User: The target is a DUF1249 domain-containing protein from Xanthomonadales, and the binder is an 81-residue minibinder.
Target sequence: MYLTAREISALLPGRFSMLMGLQAESFHRLERLFALRMRAPGIYMSDVGDGMNVHLDLRERHAYTLELELTYAFHDPDTGRRAPEAQIRMYTDAHLAEALHCHPGRGRWDVLNLRAPPPLILRHRLRMASFLSRWLEFLDAHGHAPQTLVAVPAHDPEPLRA
Starting binder sequence: RPYFVDIPFPDDDDYEGFMLFVQDGKLTVIGSSSDDDYTVEEGDDSVTITFPEQNITVTITAEIADGDSITVIDYTVVVNQ

This is the structural model for those sequences.
């Protein structure tokens, strides 16, 4: 079996530590951006006037975890799906945010086969964590903050159209 | 608004995903890879990303319309041997 240079890099000893660092940084960034500990489950939207409103679905709150989805509410006209999207689990006791599913847009590689070799699994997790980290940094730099995130009324939804 | 492209790498079954923005008339790119050293050179309507360990250069070019919208996205992938 031959590995690409990228696959070989995923075998380096520091890659697991890099993943943990990204997950810790993303946890901190999410708390700073959205103050999620204080919020009830539901749909939220953040508008900073740049035409790229961010939507956050706080789906579940458990004793030590939060389950949430982050997206821009743009429809991809070819697939009808929103993009980008991130499905995130925050571990509030460990201060880690894991990107369970995160990709920048249309892609065939947004779901990993659980039978894949360990170096490919780690590379996939690093890609998801890296994109989430960069996306959250972008949101922070553009003025998203707890005061810009507002609840969306559930009984009066807008059509899914950008 | 954000735009997206998946770019297949030569010799690889995988894709590098890129999220594209226009900021102040300039193309900005956020890639999904963080496990490789790479450099980024940003122009007004293009971005050049170099992956030195793989000897790969990716160039993404956009036609940018009024209102910072992208009307065309094109790319090249070059293996530098």
């Amino acid at each position: 079996m031959y590995l690409t240079a990228r696959e070989i890099s995923a075998l380096l000893p520091g890659r697991f530590s890099m993943l943990m660092g990204l997950q810790a940084e993303s946890f901190h960034r999410l708390e700073r951006l959205f103050a999620l500990r204080m919020r009830a489950p539901g749909i939220y939207m953040s508008d900073v006037g740049d035409g790229m409103n961010v939507h956050l679905d706080l789906r579940e709150r458990h004793a030590y975890t939060l389950e949430l989805e982050l997206t821009y509410a743009f429809h991809d006209p070819d697939t009808g799906r929103r993009a980008p999207e991130a499905q995130i689990r925050m571990y509030t006791d460990a201060h880690l945010a894991e990107a369970l599913h995160c990709h920048p847009g249309r892609g065939r590689w947004d779901v990993l086969n659980l039978r894949a070799p360990p170096p490919l699994i780690l590379r996939h997790r690093l890609r998801m964590a890296s994109f989430l980290s960069r996306w959250l940094e972008f949101l922070d730099a553009h003025g998203h903050a707890p005061q810009t995130l507002v609840a969306v009324p559930a009984h009066d939804p807008e059509p899914l159209r950008a | 608004r954000p735009y997206f492209v998946d770019i297949p790498f030569p010799d690889d079954d995988d894709y590098e995903g890129f999220m594209l923005f226009v900021q102040d008339g300039k193309l900005t790119v956020i890639g999904s890879s963080s496990d490789d050293d790479y450099t980024v050179e940003e122009g007004d309507d293009s971005v050049t990303i170099t992956f030195p360990e793989q000897n790969i250069t990716v160039t993404i070019t956009a036609e940018i319309a009024d209102g910072d919208s992208i009307t065309v996205i094109d790319y090249t992938v070059v293996v530098n041997q």
Both the structures and the binding effects discussed here are computed predictions, not measurements. The first mutation is Thr28 to Arg, in a strand of the binder. What does it do?

Expert: The starting design has no reliable modelled placement on the target, so there is nothing firm to say about what Thr28 touches. The mutation is predicted to boost binding by a large margin, and the Arg28 design becomes the reference. Yet Arg28 itself makes no steady contact with the target, so the contacts don't explain the gain.

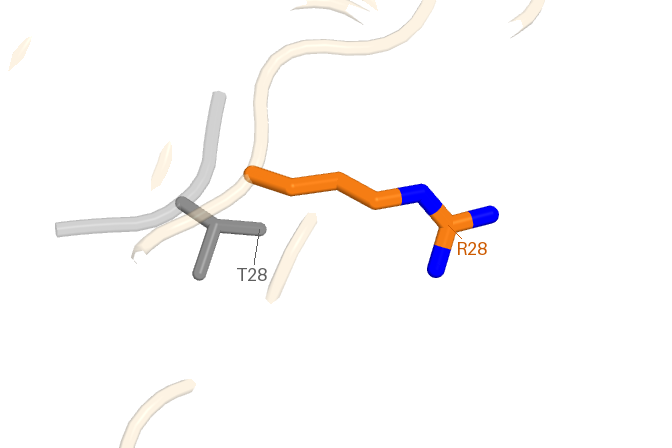
Thr28 to Arg, with the old side chain in gray and the new one in orange; no target residue is close enough to be drawn. Dashes in these pictures mark polar contacts in a single prediction; some don't hold up in repeat predictions, and the text doesn't count them.

User: Next, two mutations together: Arg1 to Val in the N-terminal loop and Met19 to Phe in a strand. What do the old residues touch, and how does the pair fare?

Expert: Arg1 packs against the target's Phe74, while Met19 sits on its Pro84, Phe131 and Trp135. The pair is predicted to bind worse, so the reference stays. Phe19 keeps all three of Met19's partners, but Val1 only grazes His75 and Pro77. The shorter, uncharged Val may be part of the cost, though the two changes can't be separated.

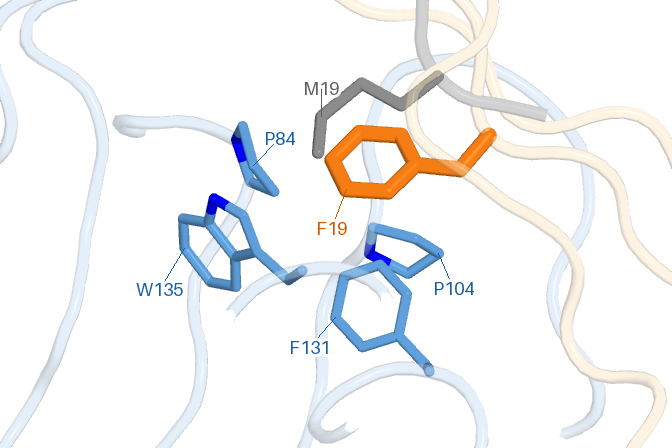
Met19 to Phe, near the target's Pro84, Pro104, Phe131 and Trp135.

User: Now Gln23 to Lys and Gly31 to Ala, both in strands. What changes?

Expert: Gln23 makes only marginal contact with the target's Asp50 and His142, and Gly31 is just as marginal against Phe131 and Arg134. Predicted affinity rises, and this pair is carried forward as the reference. Lys23 stays near Asp50 without firm contact. Ala31 now packs against Phe131, Arg134 and Trp135, probably because its methyl group offers apolar surface that Gly lacks. Lys23 may still contribute.

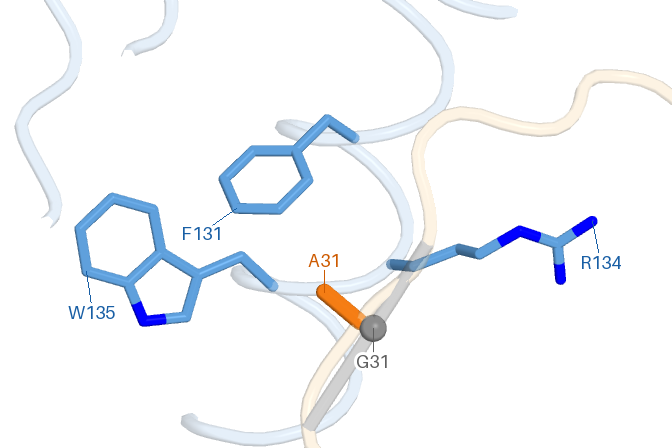
Gly31 to Ala, near the target's Phe131, Arg134 and Trp135.

User: From there, Pro2 to Ile and Asp12 to Glu, both in loops?

Expert: Pro2 packs on the target's Met52, Tyr72 and Phe74. Asp12 hydrogen-bonds to Thr4, packs on Arg6 and forms salt bridges with Arg6 and Arg123. The double mutant falls far behind in the prediction, and the reference is unchanged. Ile2 loses Phe74, as does neighboring Arg1, and Glu12 holds nothing steadily. Lost packing and lost charge pairing could both matter; this pair can't say which dominates.

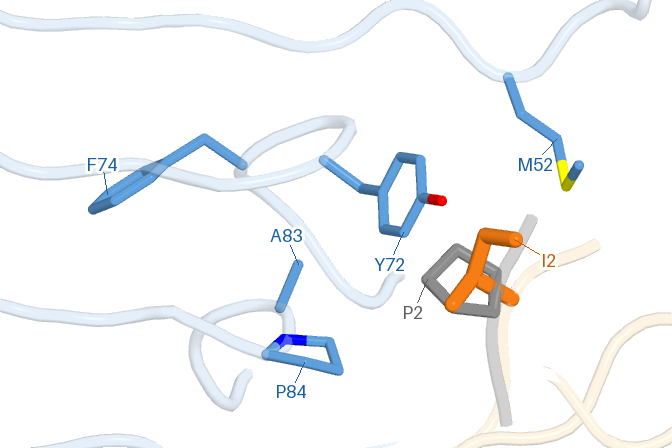
Pro2 to Ile, near the target's Met52, Tyr72, Phe74, Ala83 and Pro84.

User: What about Pro2 to Tyr on its own, against that same Met52, Tyr72 and Phe74 surface?

Expert: This single mutation is expected to hurt badly, and the reference stands. The model no longer gives a dependable placement, so Tyr2 has no contacts to report. A plausible reading is that the much larger side chain does not fit where compact Pro does.

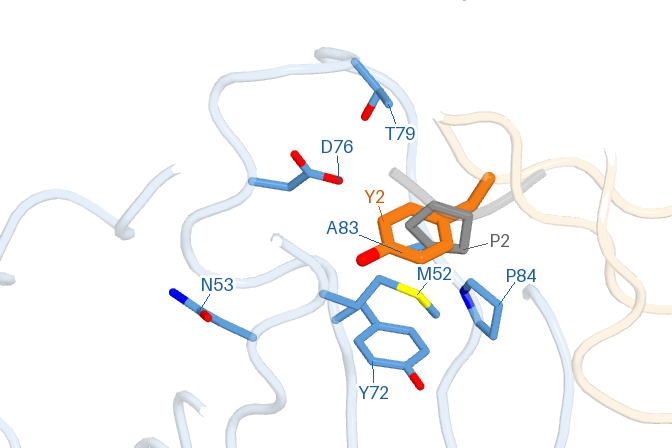
Pro2 to Tyr, near the target's Met52, Asn53, Tyr72, Asp76, Thr79, Ala83 and Pro84.

User: Next come three strand mutations: Phe4 to Trp, Phe21 to Met and Ile30 to Glu.

Expert: In the reference, Phe4 packs on the target's Pro104, Gly105 and Phe131, Phe21 on Met52 and Phe138, and Ile30 on Phe138. Together the changes are predicted to diminish binding severely, so they are dropped. The complex loses its dependable pose. Placing a charged Glu against apolar Phe138 is one likely problem, but the trio doesn't isolate it.

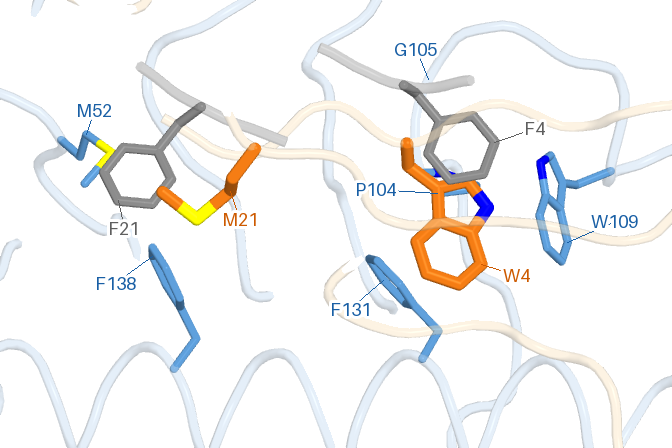
Phe4 to Trp and Phe21 to Met, near the target's Met52, Pro104, Gly105, Trp109, Phe131 and Phe138.

User: And Asp13 to Tyr in a loop, with Ala31 to Ile in a strand?

Expert: Asp13 lies only at the edge of the target's Thr4 and Arg108; Ala31 packs on Phe131, Arg134 and Trp135. Predicted affinity falls steeply, and the reference holds. Again no trustworthy pose remains. Both new side chains are much bulkier, which may crowd the interface, but either could be responsible.

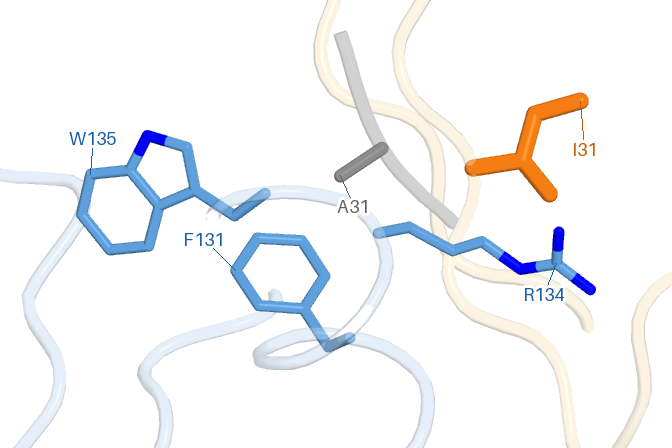
Ala31 to Ile, laid onto the earlier design's pose, near the target's Phe131, Arg134 and Trp135.

User: Arg1, which packs on Phe74, now becomes Trp by itself. Does a large aromatic do better there?

Expert: No: the mutation comes out far behind in the prediction, and Arg1 stays in the reference. Oddly, Trp1 keeps Phe74 and adds His75 and Asp76. Elsewhere, binder Asp14 gains a salt bridge with Arg123, Tyr15 packs on Arg108 and Ser33 on Trp109. These contacts don't account for the drop.

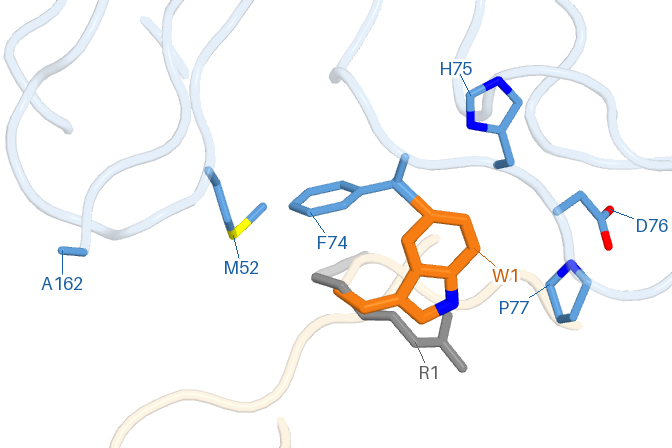
Arg1 to Trp, near the target's Met52, Phe74, His75, Asp76, Pro77 and Ala162.

User: Phe9 to His in a loop, combined with Met19 to Phe?

Expert: Phe9 packs on the target's Arg6, and Met19 on Tyr72, Pro84, Phe131 and Trp135. The combination is predicted to bind worse, leaving the reference in place. His9 finds no steady partner, and Phe19 keeps only Pro84 and Phe131, although Ser33 gains packing on Trp109. The stiffer Phe may follow this surface less well than flexible Met, but the His change clouds that inference.

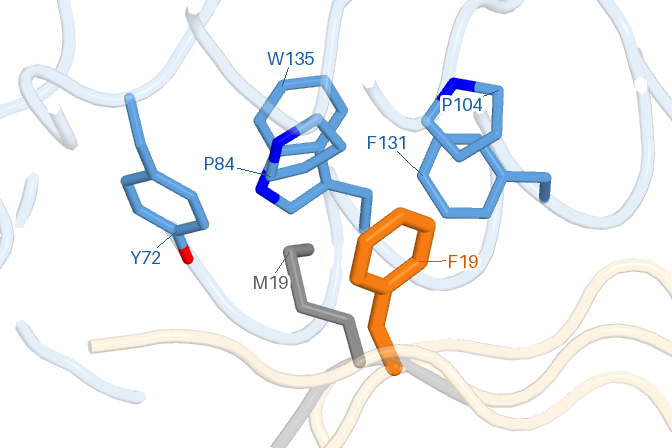
Met19 to Phe, near the target's Tyr72, Pro84, Pro104, Phe131 and Trp135.

User: Now Asp14 to Ser and Tyr38 to Asp in loops, plus Gly17 to Met in a strand.

Expert: Asp14 packs on the target's Arg108 and Trp109, Gly17 just reaches Pro104 and Arg127, and Tyr38 packs on and hydrogen-bonds to Arg134. The trio is expected to hurt binding greatly, and the reference remains. The pose shifts. Met17 packs on Cys102 and Phe131, and Met19 gains Phe138, but Ser14 only brushes Arg127 and Asp38 holds nothing steady. Binder Asp12 and Glu16 both lose salt bridges with Arg123, and Ala31 loses Phe131. Weaker charge pairing is a reasonable suspect, not a proven one.

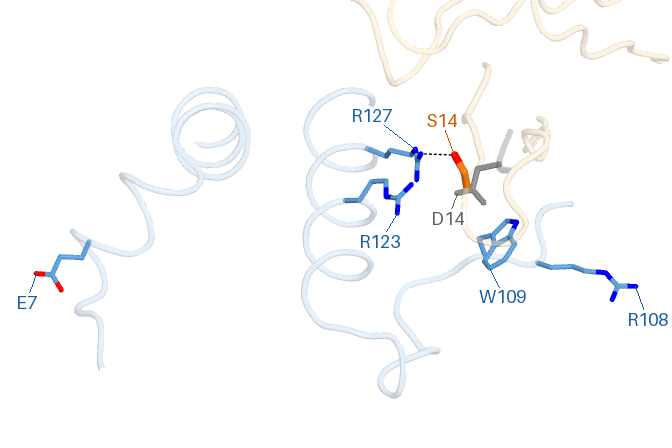
Asp14 to Ser, near the target's Glu7, Arg108, Trp109, Arg123 and Arg127.

User: Three more together: Phe4 to Arg, Ala31 to Asp and Tyr38 to Arg. The old residues touch Pro104, Gly105 and Phe131; Phe131, Arg134 and Trp135; and Arg134, respectively.

Expert: Predicted affinity is about level with the reference, which is kept. The pose shifts and contacts are exchanged. Arg4 forms a salt bridge with the target's Asp76 and hydrogen-bonds to the backbone of Pro104 and Gly105; Asp31 pairs with Arg134. Lys23 gains a salt bridge with Asp50 and packs on Phe138 and His142. Against that, Arg38 sits near like-charged Arg134, Glu16 loses Arg123, Met19 loses Trp135 and Ser33 loses its hydrogen bond to Arg127. The gains and losses may roughly cancel.

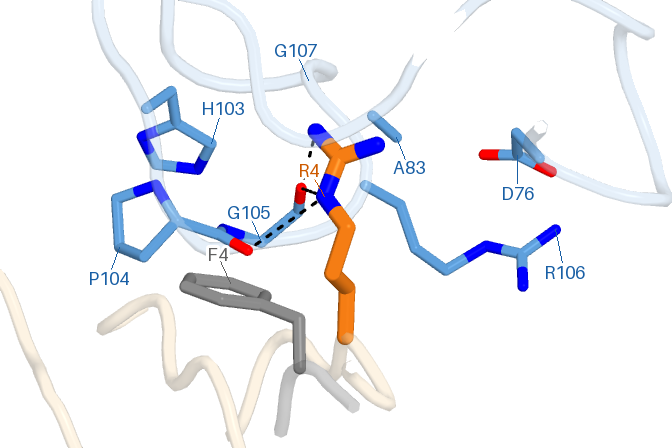
Phe4 to Arg, near the target's Asp76, Ala83, His103, Pro104, Gly105, Arg106 and Gly107.

User: Pro2 to Ile returns, this time with Tyr38 to Asp?

Expert: Pro2 still packs on the target's Met52, Tyr72 and Phe74, and Tyr38 on Arg134, with a hydrogen bond. The pair is predicted to bind far worse, so the reference is untouched. No dependable pose survives to show new contacts. Losing the aromatic ring at Arg134 may matter, but so may the change at Pro2.

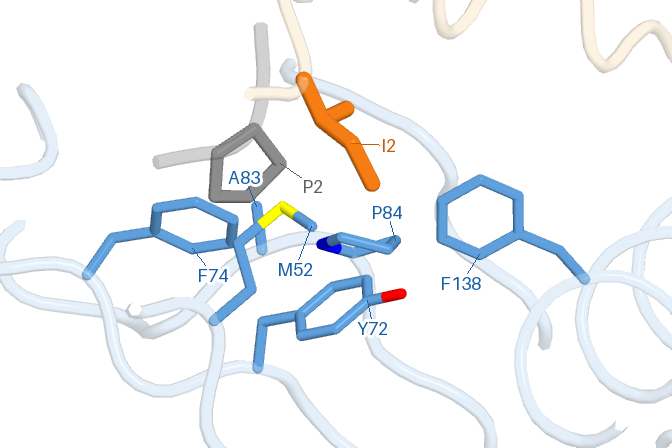
Pro2 to Ile, near the target's Met52, Tyr72, Phe74, Ala83, Pro84 and Phe138.

User: Then Phe4 to Tyr, Asp12 to Glu and Gly17 to Thr. Phe4 packs on Pro104, Gly105 and Phe131, Asp12 bonds with Thr4, Arg6 and Arg123, and Gly17 has only slight contact with Pro104 and Arg127.

Expert: This trio comes out ahead in the prediction and becomes the reference. Tyr4 keeps Pro104 and Phe131, adds His103 and hydrogen-bonds to the target's Glu85. Thr17 packs on Pro104 and hydrogen-bonds to its backbone. Glu12 loses Asp12's contacts, but Asp14 gains a salt bridge with Arg123. Arg1 loses Phe74 and Ser33 its hydrogen bond to Arg127. The hydroxyls of Tyr4 and Thr17 plausibly help by adding polar contacts, though no single change can be credited.

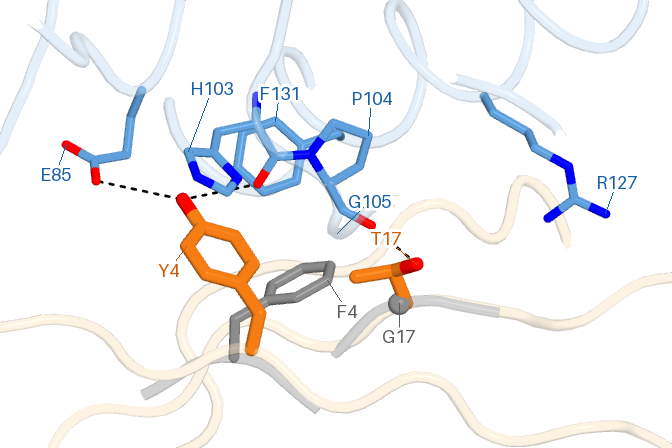
Phe4 to Tyr and Gly17 to Thr, near the target's Glu85, His103, Pro104, Gly105, Arg127 and Phe131.

User: With that design as the reference, what does Asp6 to Tyr do? Asp6 is in a strand and has no steady target contact.

Expert: It is predicted to diminish binding. The reference stays, even though Tyr6 packs on the target's Arg106 and hydrogen-bonds to its backbone, and Arg1 and Pro2 both pack on Phe74. The likely price is paid nearby: Tyr4 loses Glu85 and Phe131, Pro2 loses Tyr72, and Asp14 comes close to like-charged Asp110.

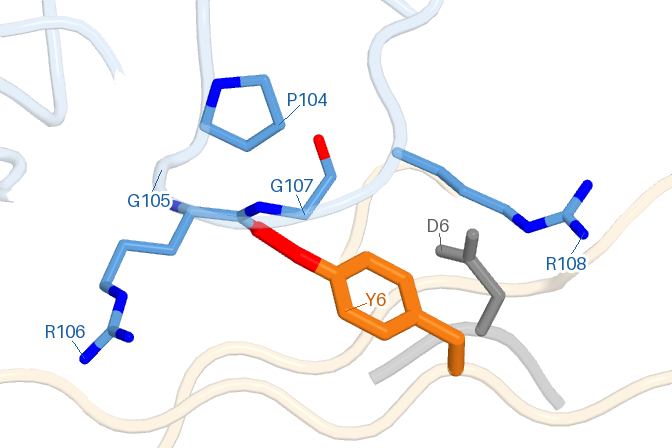
Asp6 to Tyr, near the target's Pro104, Gly105, Arg106, Gly107 and Arg108.

User: Pro2 to Gln, Ile30 to Arg and Asp35 to Glu, in one round?

Expert: Pro2 now packs on the target's Tyr72, and Ile30 on Met52 and Phe138. Asp35, in a loop, makes slight contact with Arg15, Met18, Leu126, Ser130 and Arg134. The trio falls far behind in the prediction and is set aside, with no dependable pose. Charged Arg30 is a poor match for an apolar site, which may contribute, but the three effects remain tangled.

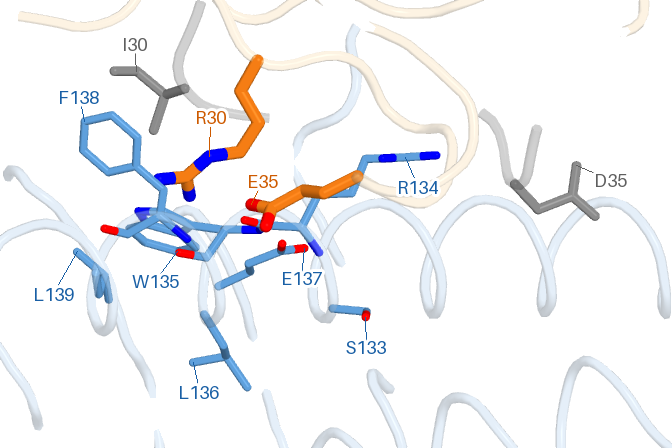
Ile30 to Arg and Asp35 to Glu, laid onto the earlier design's pose, near the target's Ser133, Arg134, Trp135, Leu136, Glu137, Phe138 and Leu139.

User: Glu16 to Gly, alone in its strand? Glu16 has only light contact with Arg123 and Arg127.

Expert: The effect is large: predicted affinity drops sharply, and Glu16 stays. Gly16 barely meets Arg127, and the pose shifts. Tyr4 and Ala31 lose Phe131, and Met19 loses Trp135, outweighing new contacts from Pro2 to Phe74, Asp13 to Arg123 and Tyr15 to Arg127. Removing a negative charge beside two arginines is a likely cause.

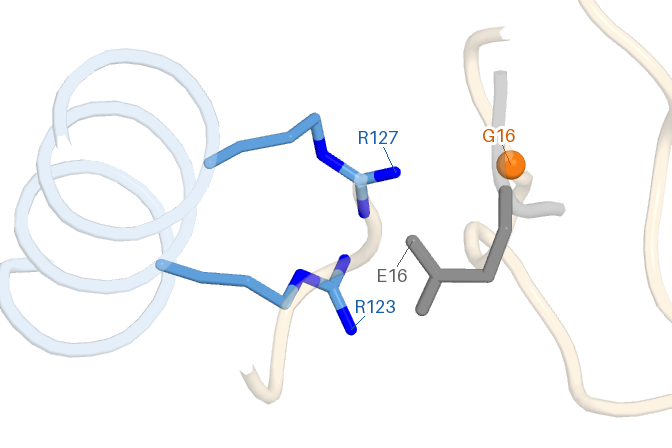
Glu16 to Gly, near the target's Arg123 and Arg127.

User: And Arg1 to Ile, Phe21 to Tyr and Ala31 to Asp together?

Expert: Arg1 has slight contact with the target's Pro77, Phe21 packs on Met52 and Tyr72, and Ala31 on Phe131, Arg134 and Trp135. The trio is expected to hurt badly, and the reference is retained. The dependable pose is lost. Added polarity at positions 21 and 31 may suit these largely apolar surroundings poorly, but nothing here separates the three.

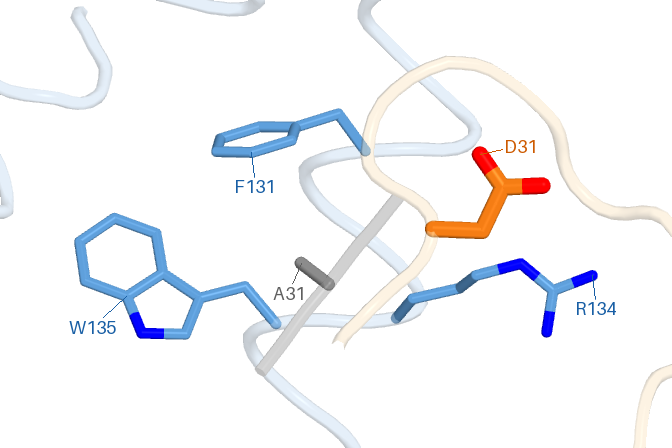
Ala31 to Asp, laid onto the earlier design's pose, near the target's Phe131, Arg134 and Trp135.

User: Which design is best overall?

Expert: It is the one with Tyr4, Glu12 and Thr17, which also carries Arg28, Lys23 and Ala31 from earlier rounds. It is predicted to bind far better than the starting design, with a confident modelled interface.
Best binder sequence: RPYYVDIPFPDEDDYETFMLFVKDGKLRVIASSSDDDYTVEEGDDSVTITFPEQNITVTITAEIADGDSITVIDYTVVVNQ

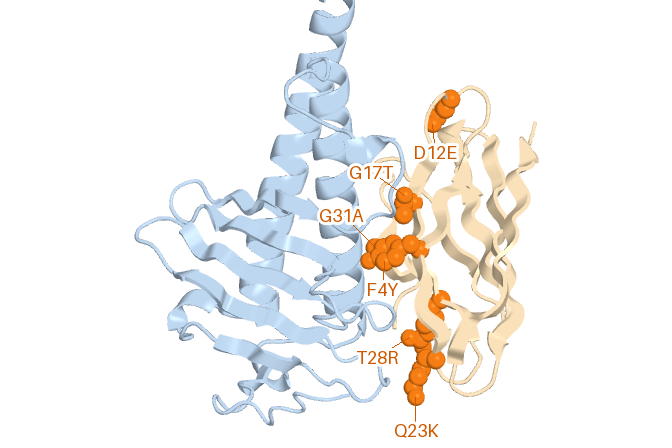
The whole complex, with the target in pale blue, the binder in pale orange and the side chains that differ from the start as orange spheres.

User: So what does this target want from a binder?

Expert: The predictions favor an apolar core ringed by acids. In the core, binder Pro2, Tyr4, Met19, Phe21, Ile30 and Ala31 cover the target's Met52, Tyr72, Pro104, Phe131, Trp135 and Phe138. Position 2 favors compact Pro: Tyr alone is far worse, and Ile and Gln appear only in losing combinations. Position 31 seems to want a small apolar side chain; Ala arrives in a winning pair, Ile in a losing one, and Asp in one level trio and one losing one. Ile30 is best left apolar, since Glu and Arg both feature in failed trios. Met19 looks preferable to Phe, with the same doubt.

Around the core, the target's arginines favor acids and an aromatic. Asp14 pairs with Arg123 and Arg127, and Glu16 matters in its own right, as its change to Gly shows. Tyr38 packs on Arg134; Asp there occurs only in losing combinations. At the Pro104 edge, Tyr4 and Thr17 combine packing with hydrogen bonds, a pattern supported only as part of a trio.

Two cautions remain. More contact is not always better: Trp1 and Tyr6 both gain contacts yet are predicted to bind worse. And Arg28 is strongly favored without touching the target, so a position away from the interface can still matter, for reasons the contacts don't reveal.